# Mutating an antibody Fv against a DUF953 domain-containing protein

The target is a DUF953 domain-containing protein from an unclassified Gemella.

Target sequence: MMQTFEENIKNFLKIISDDAQNKLSTEEGAIVFVGRSSCPFCRKFAPKLKNVVDQLEKNVYFVDSENVFDNNLVSFREKYNIKTVPALLILKNNEVKVVMDSSLSEKEIENFILA

Starting Fv, numbered sequentially along each chain: VH: EVQLQQSGPELVKPGASVKMSCKASGYTFADYRLHWVKQKPGQGLEWIGYIFPYNGETKYNEKFKGKATLTSDKSSSTAYMELSSLTSEDSAVYYCARREGDDYWGQGTLVTVSA VL: DIVMTQSPATLSVTPGDRVSLSCRASQSVGVGLHWYRQKSHESPRLLIKYVSQSASGIPSRFSGSGSGSDFTLSINSVEPEDVGVYYCQNRKNQPNTFGSGTKLEIK

Folding the sequences together gives this model.
């Protein structure tokens, strides 16, 4: 059964961009998903991400790209060169890796998180 | 330092219930699932389920549905497991564990069911 | 439920030996295979996560390998402190079943 975007992200930890920037600077292995429910590509990507991180038992921090109360969203996206959504970021070995590709398979998402 | 401190041993009678605790420190309690594992004396490990304090979600091994009830209290950073309708088959050590990233285990709670 | 079968049940070795512990899943668990050591009267300790990734603070003598449904934990030079029971665990599917364990003893 197809689930809503909100159902697919219900276990993601919703945070604002300042908090996400802090996680990506300090928490090795932190995973950040940037997206919005109004984006068809985000709706395609979210269930795949959910399935992967549920199996890996990894937290995902969610930044809503449409949150009008997130005053630093533009600066955050500029810092990490996040031009489109969905975007998936991970802090690995003091380097933030970013991918912006809704067509990734679950295996490719898994490889991105674990590599 | 992440620590999980479990409540002390319990000696209980068949048919009763017991509620044990797992107090977390050294991390943001709400952000991580806490898992519970059973180990009968001299035997292997059996996964019971988890609770996710962030949203209250629980998942149970079907074998333990109706036997175990998982709850948590975010204000005290404590997870609880209640075992109901105790029998001798419930005599075991019960561990809590945080499993995201590296695993962190409590020291275990011994439950002895004796007439 | 995925059945995790470990062999041998007991392994008696001399310090310095290279040993291999086997874990077989009844169906593929992908990369969702973890290894634990449990010393007497202690809680389990994670050694290897995701088939081959070392957990924090684990000595380099421990390594994991395998794929699909057949997995191996290797200890390249056993030390006396390695005595205990070793468990593999399926982390791909719930319930996250454990293997029956391999007891490692020093001669």
């Amino acid at each position: 059964m197809m689930q809503t975007f909100e159902e697919n992200i219900k276990n993601f930890l919703k945070i604002i961009s300042d908090d996400a920037q802090n996680k990506l600077s300090t928490e090795e292995g932190a995973i950040v998903f940037v997206g919005r429910s109004s984006c068809p590509f985000c709706r395609k990507f979210a269930p795949k991400l959910k399935n992967v991180v549920d199996q890996l038992e990894k937290n995902v921090y969610f930044v809503d790209s449409e949150n009008v109360f997130d005053n630093n969203l533009v600066s955050f996206r500029e810092k990490y060169n996040i031009k489109t959504v969905p975007a998936l970021l991970i802090l690995k070995n003091n380097e933030v890796k970013v991918v912006m590709d809704s067509s990734l398979s679950e295996k490719e998402i898994e490889n991105f998180i674990l590599a | 330092e992440v620590q999980l401190q479990q409540s002390g041993p319990e000696l209980v009678k068949p048919g009763a219930s017991v509620k044990m605790s797992c107090k977390a420190s050294g991390y943001t309690f709400a952000d991580y699932r806490l898992h519970w594992v059973k180990q009968k004396p001299g035997q292997g490990l059996e996964w019971i389920g988890y609770i996710f304090p962030y949203n209250g979600e629980t998942k149970y091994n079907e074998k333990f549905k109706g036997k175990a009830t998982l709850t948590s209290d975010k204000s005290s950073s404590t997870a609880y497991m209640e075992l109901s309708s105790l029998t001798s088959e419930d005599s075991a050590v019960y561990y809590c564990a945080r499993r995201e990233g590296d695993d962190y285990w409590g020291q275990g709670t011994l439950v002895t069911v004796s007439a | 439920d995925i059945v995790m079968t470990q062999s041998p049940a007991t392994l008696s070795v001399t310090p310095g030996d290279r040993v291999s512990l086997s874990c077989r899943a009844s169906q593929s668990v992908g990369v969702g295979l973890h290894w634990y050591r449990q010393k007497s009267h202690e809680s389990p300790r994670l050694l290897i996560k995701y088939v081959s990734q070392s957990a924090s603070g684990i000595p380099s003598r421990f390594s994991g390998s395998g794929s699909g449904s057949d997995f191996t934990l290797s200890i390249n030079s056993v030390e006396p402190e390695d005595v205990g029971v070793y468990y593999c665990q399926n982390r791909k599917n719930q319930p996250n079943t454990f293997g029956s364990g391999t007891k490692l003893e020093i001669k």

All structures and changes in binding described here are predictions, not measurements.

## Heavy Y54→F / light K92→R

Heavy Y54, in CDR-H2, rests on target L13 and hydrogen-bonds to the backbone of target K14. Light K92, in CDR-L3, lies against target Q55.

Predicted affinity is lower, so the starting Fv remains the parent sequence. The arginine gains a salt bridge to target E110, but phenylalanine packs on target N11 and L13 without the backbone bond. The missing hydroxyl may be the cost, though the mutations are not separated.

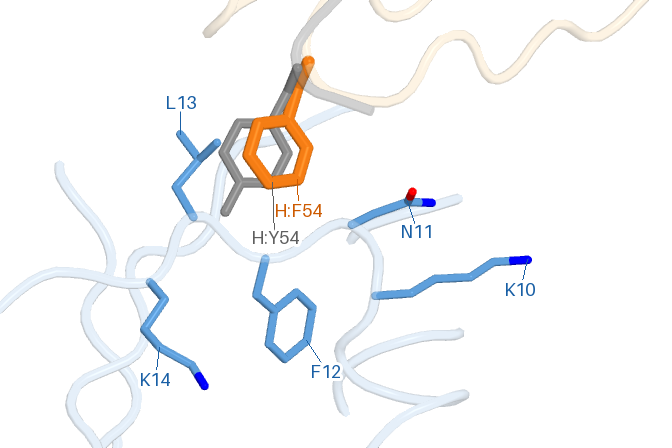
Heavy Y54→F beside target K10 to K14, with the old side chain gray, the new one orange and target residues blue. Here and below, any dashes link polar atoms that lie close in one sampled model; the text follows the consensus of the predictions, so the two can differ.

## Heavy D31→E / light N96→W

Heavy D31, in CDR-H1, packs against target L13 and bonds through backbone to target N59. Light N96, in CDR-L3, only grazes target E57.

Predicted affinity is essentially unchanged, and neither mutation is kept. Glutamate adds a salt bridge to target K23, and tryptophan packs on target E57. Extra contacts need not bring a net gain.

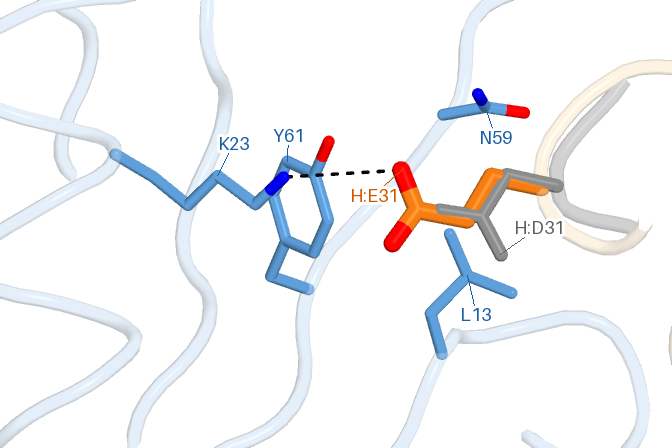
Heavy D31→E with target L13, K23, N59 and Y61.

## Light G32→S / light Q94→H

Neither light G32, in CDR-L1, nor light Q94, in CDR-L3, has a lasting contact with the target.

The modelled interface improves, and this mutant becomes the parent sequence. Serine brushes target Q55 and L56, while histidine stays out of contact. Heavy R33 and H35 now meet target E57, and light R91 loses its salt bridge there, so the benefit may involve a subtle repositioning.

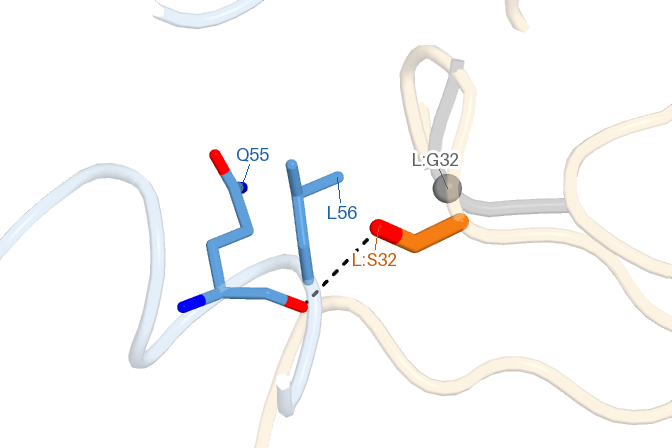
Light G32→S with target Q55 and L56.

## Light Y50→D / light K92→Y

Light Y50, in CDR-L2, lies across target L56, K58 and L114 and hydrogen-bonds to the L56 backbone. Light K92 now scarcely reaches target Q55.

This mutant is a much poorer predicted binder and is dropped. The new tyrosine bonds to target Q55 and E110, but aspartate merely grazes target K58. A short, charged side chain probably cannot replace a ring on this leucine-rich patch.

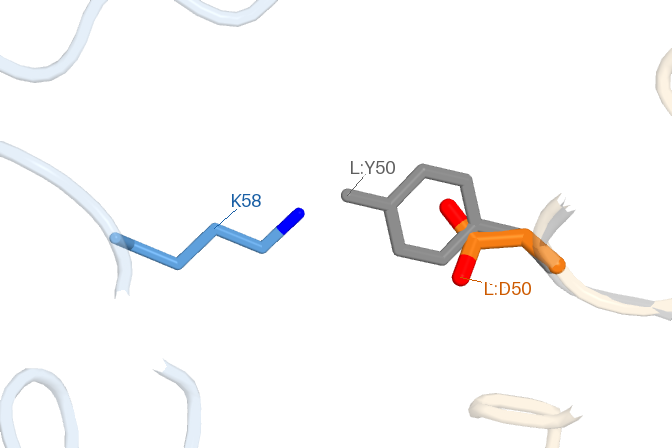
Light Y50→D near target K58, with the old binder laid onto the new pose.

## Heavy Y54→I

In the parent sequence, heavy Y54 packs on target L13 and bonds to the backbone of target F12 and K14.

Predicted affinity is far lower. Isoleucine still packs on L13 but offers the backbone no polar partner, and heavy N55 loses its bond to target K10. Hydrophobic contact alone appears insufficient.

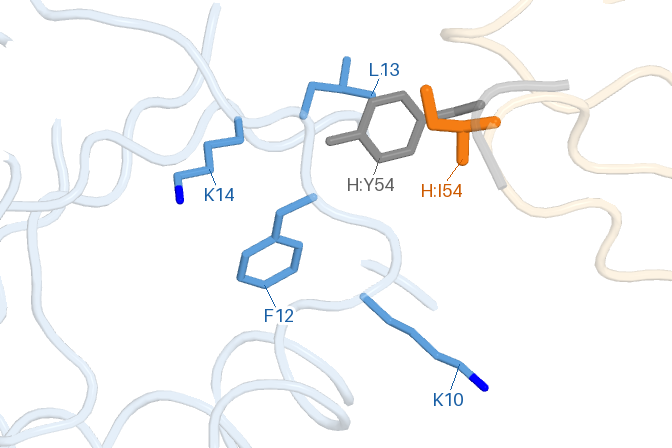
Heavy Y54→I with target K10, F12, L13 and K14.

## Heavy Y32→T / heavy R99→H

Heavy Y32, in CDR-H1, lightly touches target E27, N59 and Y61. Heavy R99, in CDR-H3, forms a salt bridge with target E57.

The pair is predicted to bind worse and is discarded. Threonine keeps only a faint contact with N59, and histidine has no steady partner on the target. Either change could be responsible.

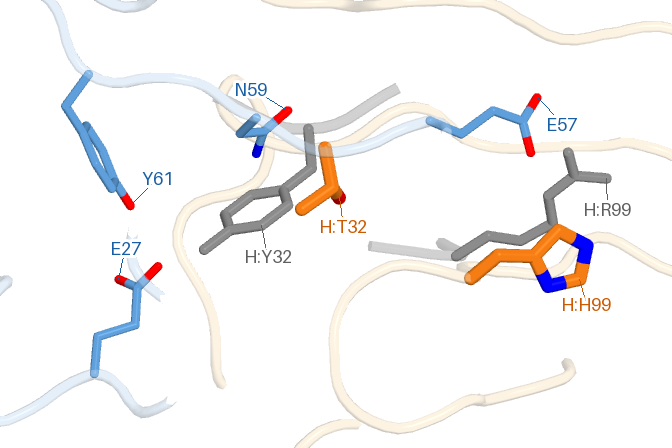
Heavy Y32→T / heavy R99→H with target E27, E57, N59 and Y61.

## Heavy E57→L / light Y50→F

Heavy E57, in CDR-H2, hydrogen-bonds to target N11. Light Y50 combines ring packing with its bond to the target L56 backbone.

The modelled interface deteriorates sharply. Leucine hardly reaches N11, while phenylalanine preserves the packing but loses the bond. Both mutations remove a polar group, which likely matters, although their shares are unknown.

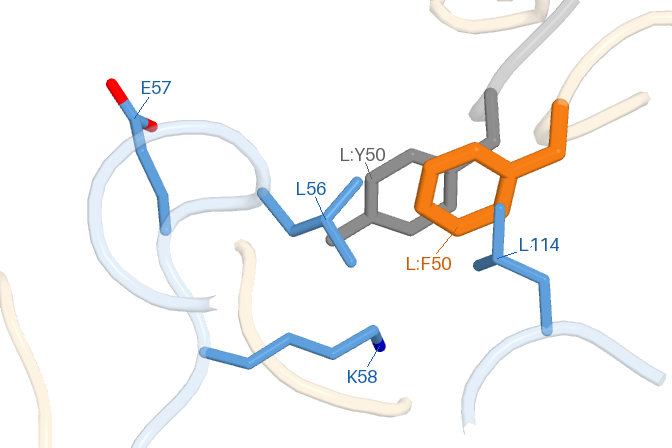
Light Y50→F with target L56, E57, K58 and L114.

## Light S32→G

Light S32 sits at the edge of target Q55 and L56. This mutation restores glycine while retaining light H94.

Predicted affinity is lower, so serine stays. Glycine makes no steady contact. This isolates a contribution from the serine, perhaps through filling a small gap or steadying the loop.

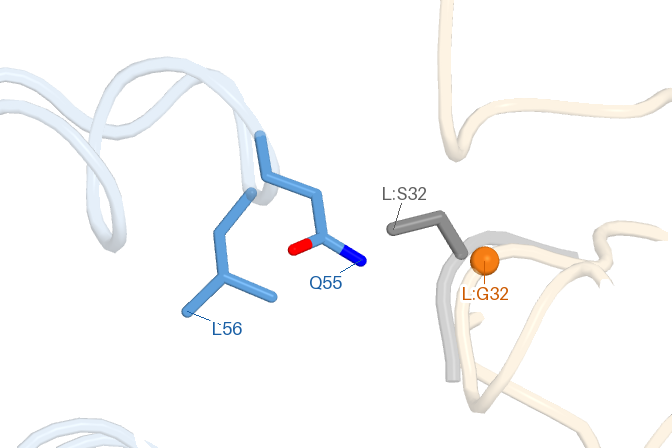
Light S32→G with target Q55 and L56.

## Heavy E100→Y

Heavy E100, in CDR-H3, lies against target K58 and N59.

The mutant is a poorer predicted binder. Tyrosine extends the packing to target E57, but heavy R33 and H35 stop packing there. The ring may crowd its neighbours, and it gives up a negative charge near a target lysine.

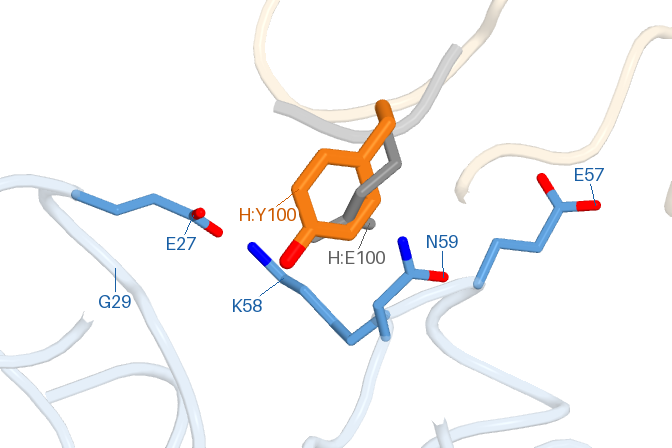
Heavy E100→Y with target E27, G29, E57, K58 and N59.

## Heavy R33→E

Heavy R33, in CDR-H1, packs against target E57.

This mutant is predicted to bind far worse. No reliable pose emerges, so its contacts cannot be read. Repulsion from acidic target D54 and E57 is a plausible contributor.

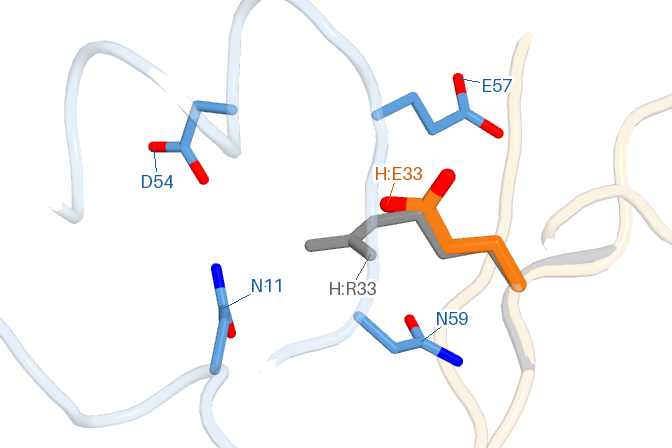
Heavy R33→E laid onto the parent's pose, with target N11, D54, E57 and N59.

## Heavy Y54→S

Heavy Y54, with its packing on target L13 and bonds to the adjacent backbone, is exchanged for a small polar residue.

Predicted affinity drops steeply. Serine only skims L13 and makes no backbone bond. Together with phenylalanine and isoleucine, it suggests that the site needs a hydroxyl held out on a long, rigid ring.

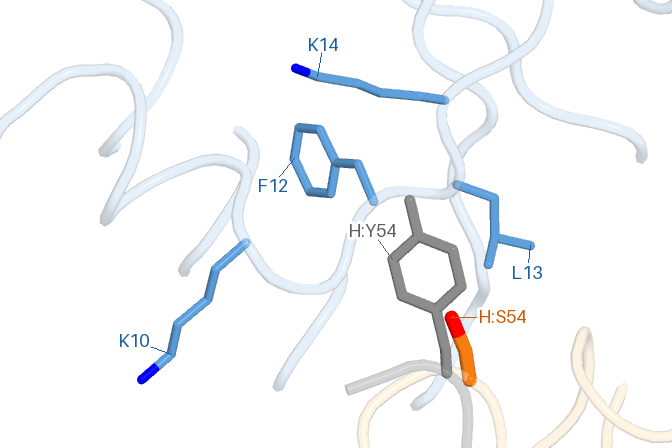
Heavy Y54→S with target K10, F12, L13 and K14.

## Heavy Y32→F

Heavy Y32 has only glancing contacts with target E27, N59 and Y61.

The modelled interface deteriorates. Phenylalanine still grazes E27 and N59 but no longer Y61. So small a contact change explains little, though the hydroxyl may suit these polar surroundings.

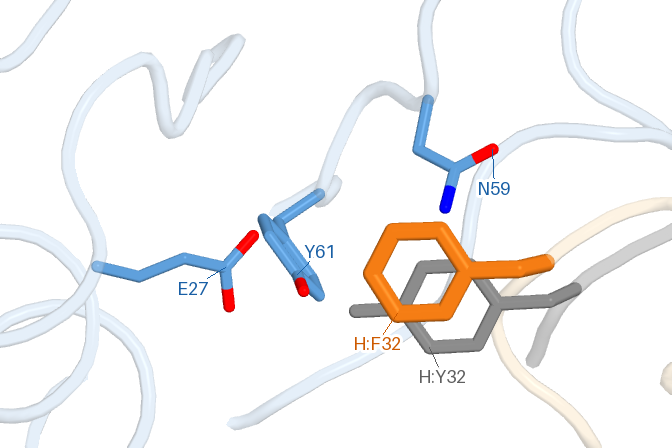
Heavy Y32→F with target E27, N59 and Y61.

## Heavy N55→A

Heavy N55, in CDR-H2, hydrogen-bonds to target N11 and the backbone of target K10.

The result is a much poorer predicted binder. Alanine forms neither bond, and the distant bond from light Y50 to target L56 also disappears. The amide probably helps hold the whole Fv in register.

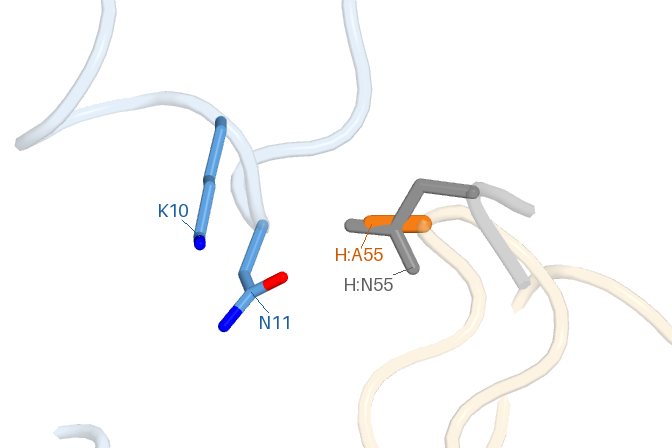
Heavy N55→A with target K10 and N11.

## Heavy R99→T

Heavy R99 is salt-bridged to target E57, and this time it changes alone.

The mutant is predicted to bind better and becomes the parent sequence. Threonine barely reaches E57, and heavy R33 and H35 also lose contact with it. These losses do not explain the gain. Possibly a compact residue relieves crowding, although the earlier histidine, paired with another mutation, showed no such benefit.

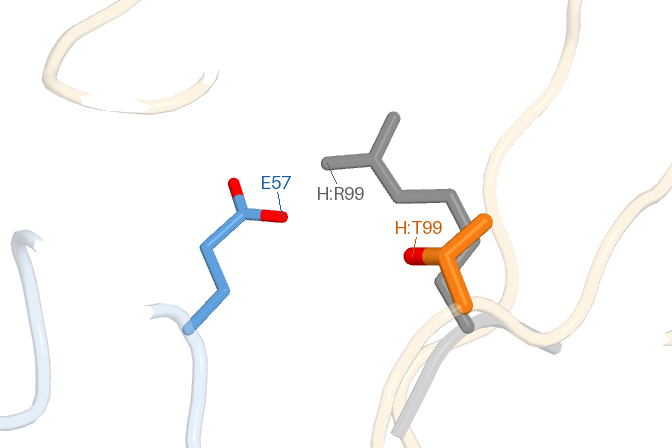
Heavy R99→T with target E57.

## Heavy F52→W

Heavy F52, in CDR-H2, packs against target N11 and L13.

Predicted affinity is much lower. Tryptophan keeps N11 but leaves L13, and heavy Y54, light S32 and light Y50 lose bonds to the target backbone. The larger ring seems to shift the Fv, at a cost that new polar contacts from CDR-H1 do not repay.

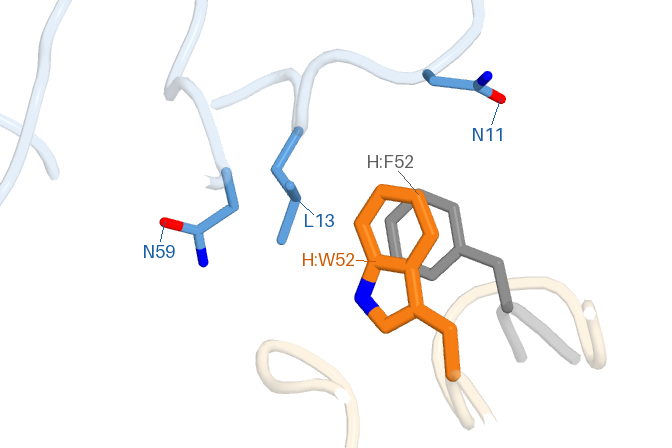
Heavy F52→W with target N11, L13 and N59.

## Heavy D102→V / light K92→L

Heavy D102, in CDR-H3, has no steady target contact. Light K92 packs on target Q55.

The pair is predicted to bind far worse, and no dependable pose is found. Both mutations replace charge with hydrophobic bulk. The aspartate might support its loop, but the cause remains unresolved.

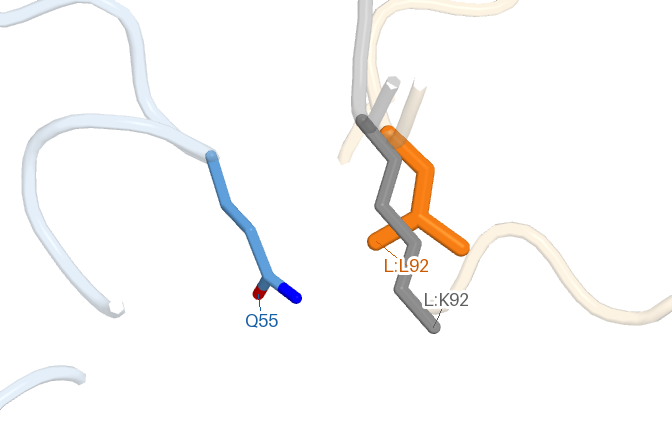
Light K92→L with target Q55.

## Heavy R33→Y

In the current parent sequence, heavy R33 only brushes target N11 and N59.

The modelled interface deteriorates severely. Tyrosine packs on target E57, while light S32 and Y50 lose their bonds to the target backbone. Since glutamate also fares badly, arginine may supply a useful positive charge near acidic target residues, even with little direct contact.

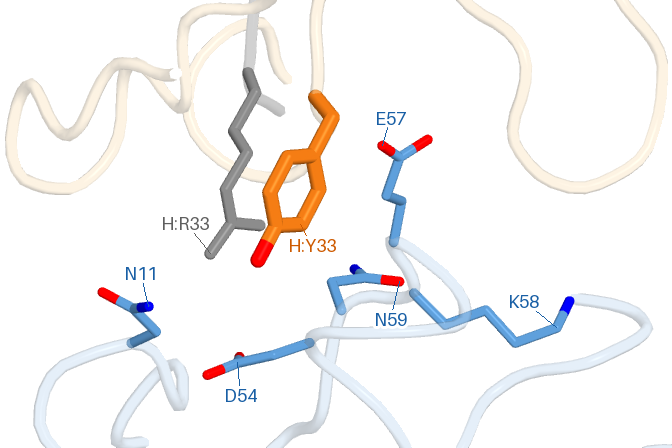
Heavy R33→Y with target N11, D54, E57, K58 and N59.

## The resulting design

The best design carries heavy R99→T / light G32→S / light Q94→H. Its predicted affinity is far higher than that of the starting Fv, and its interface is modelled with confidence. Light S32 hydrogen-bonds to the backbone of target Q55, light V31 packs on target E110 and L114, and light R91 and N96 engage target E57.

Final sequence: VH: EVQLQQSGPELVKPGASVKMSCKASGYTFADYRLHWVKQKPGQGLEWIGYIFPYNGETKYNEKFKGKATLTSDKSSSTAYMELSSLTSEDSAVYYCARTEGDDYWGQGTLVTVSA VL: DIVMTQSPATLSVTPGDRVSLSCRASQSVGVSLHWYRQKSHESPRLLIKYVSQSASGIPSRFSGSGSGSDFTLSINSVEPEDVGVYYCQNRKNHPNTFGSGTKLEIK

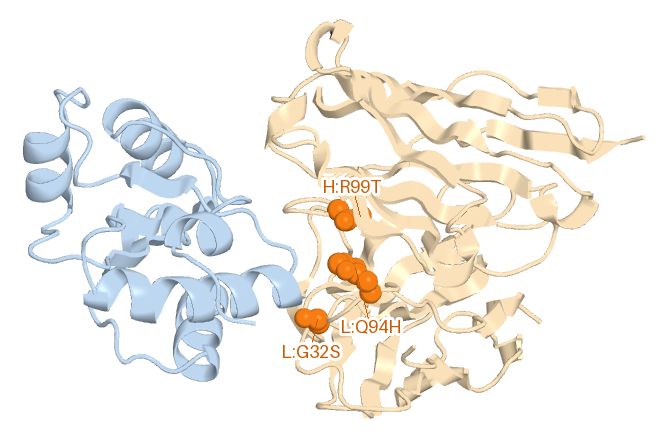
The whole final complex, with the target pale blue, the binder pale orange and side chains that differ from the start as orange spheres.

## What this target wants

The predictions favor precise hydrogen bonds to the target backbone, supported by aromatic packing. Against the target loop from K10 to K14, they favor phenylalanine at heavy 52, tyrosine at heavy 54 and asparagine at heavy 55. Against target Q55, L56, K58 and L114, they favor a small serine at light 32 and tyrosine at light 50, although the latter is tested only in paired mutations.

Around target E57 to N59, they favor arginine at heavy 33, tyrosine at heavy 32, glutamate at heavy 100 and a compact threonine at heavy 99. The changes to avoid are stripping hydroxyls or amides that reach the target backbone, reversing the charge at heavy 33, and introducing larger rings at heavy 33, 52 or 100. An added salt bridge is no guarantee of better predicted binding.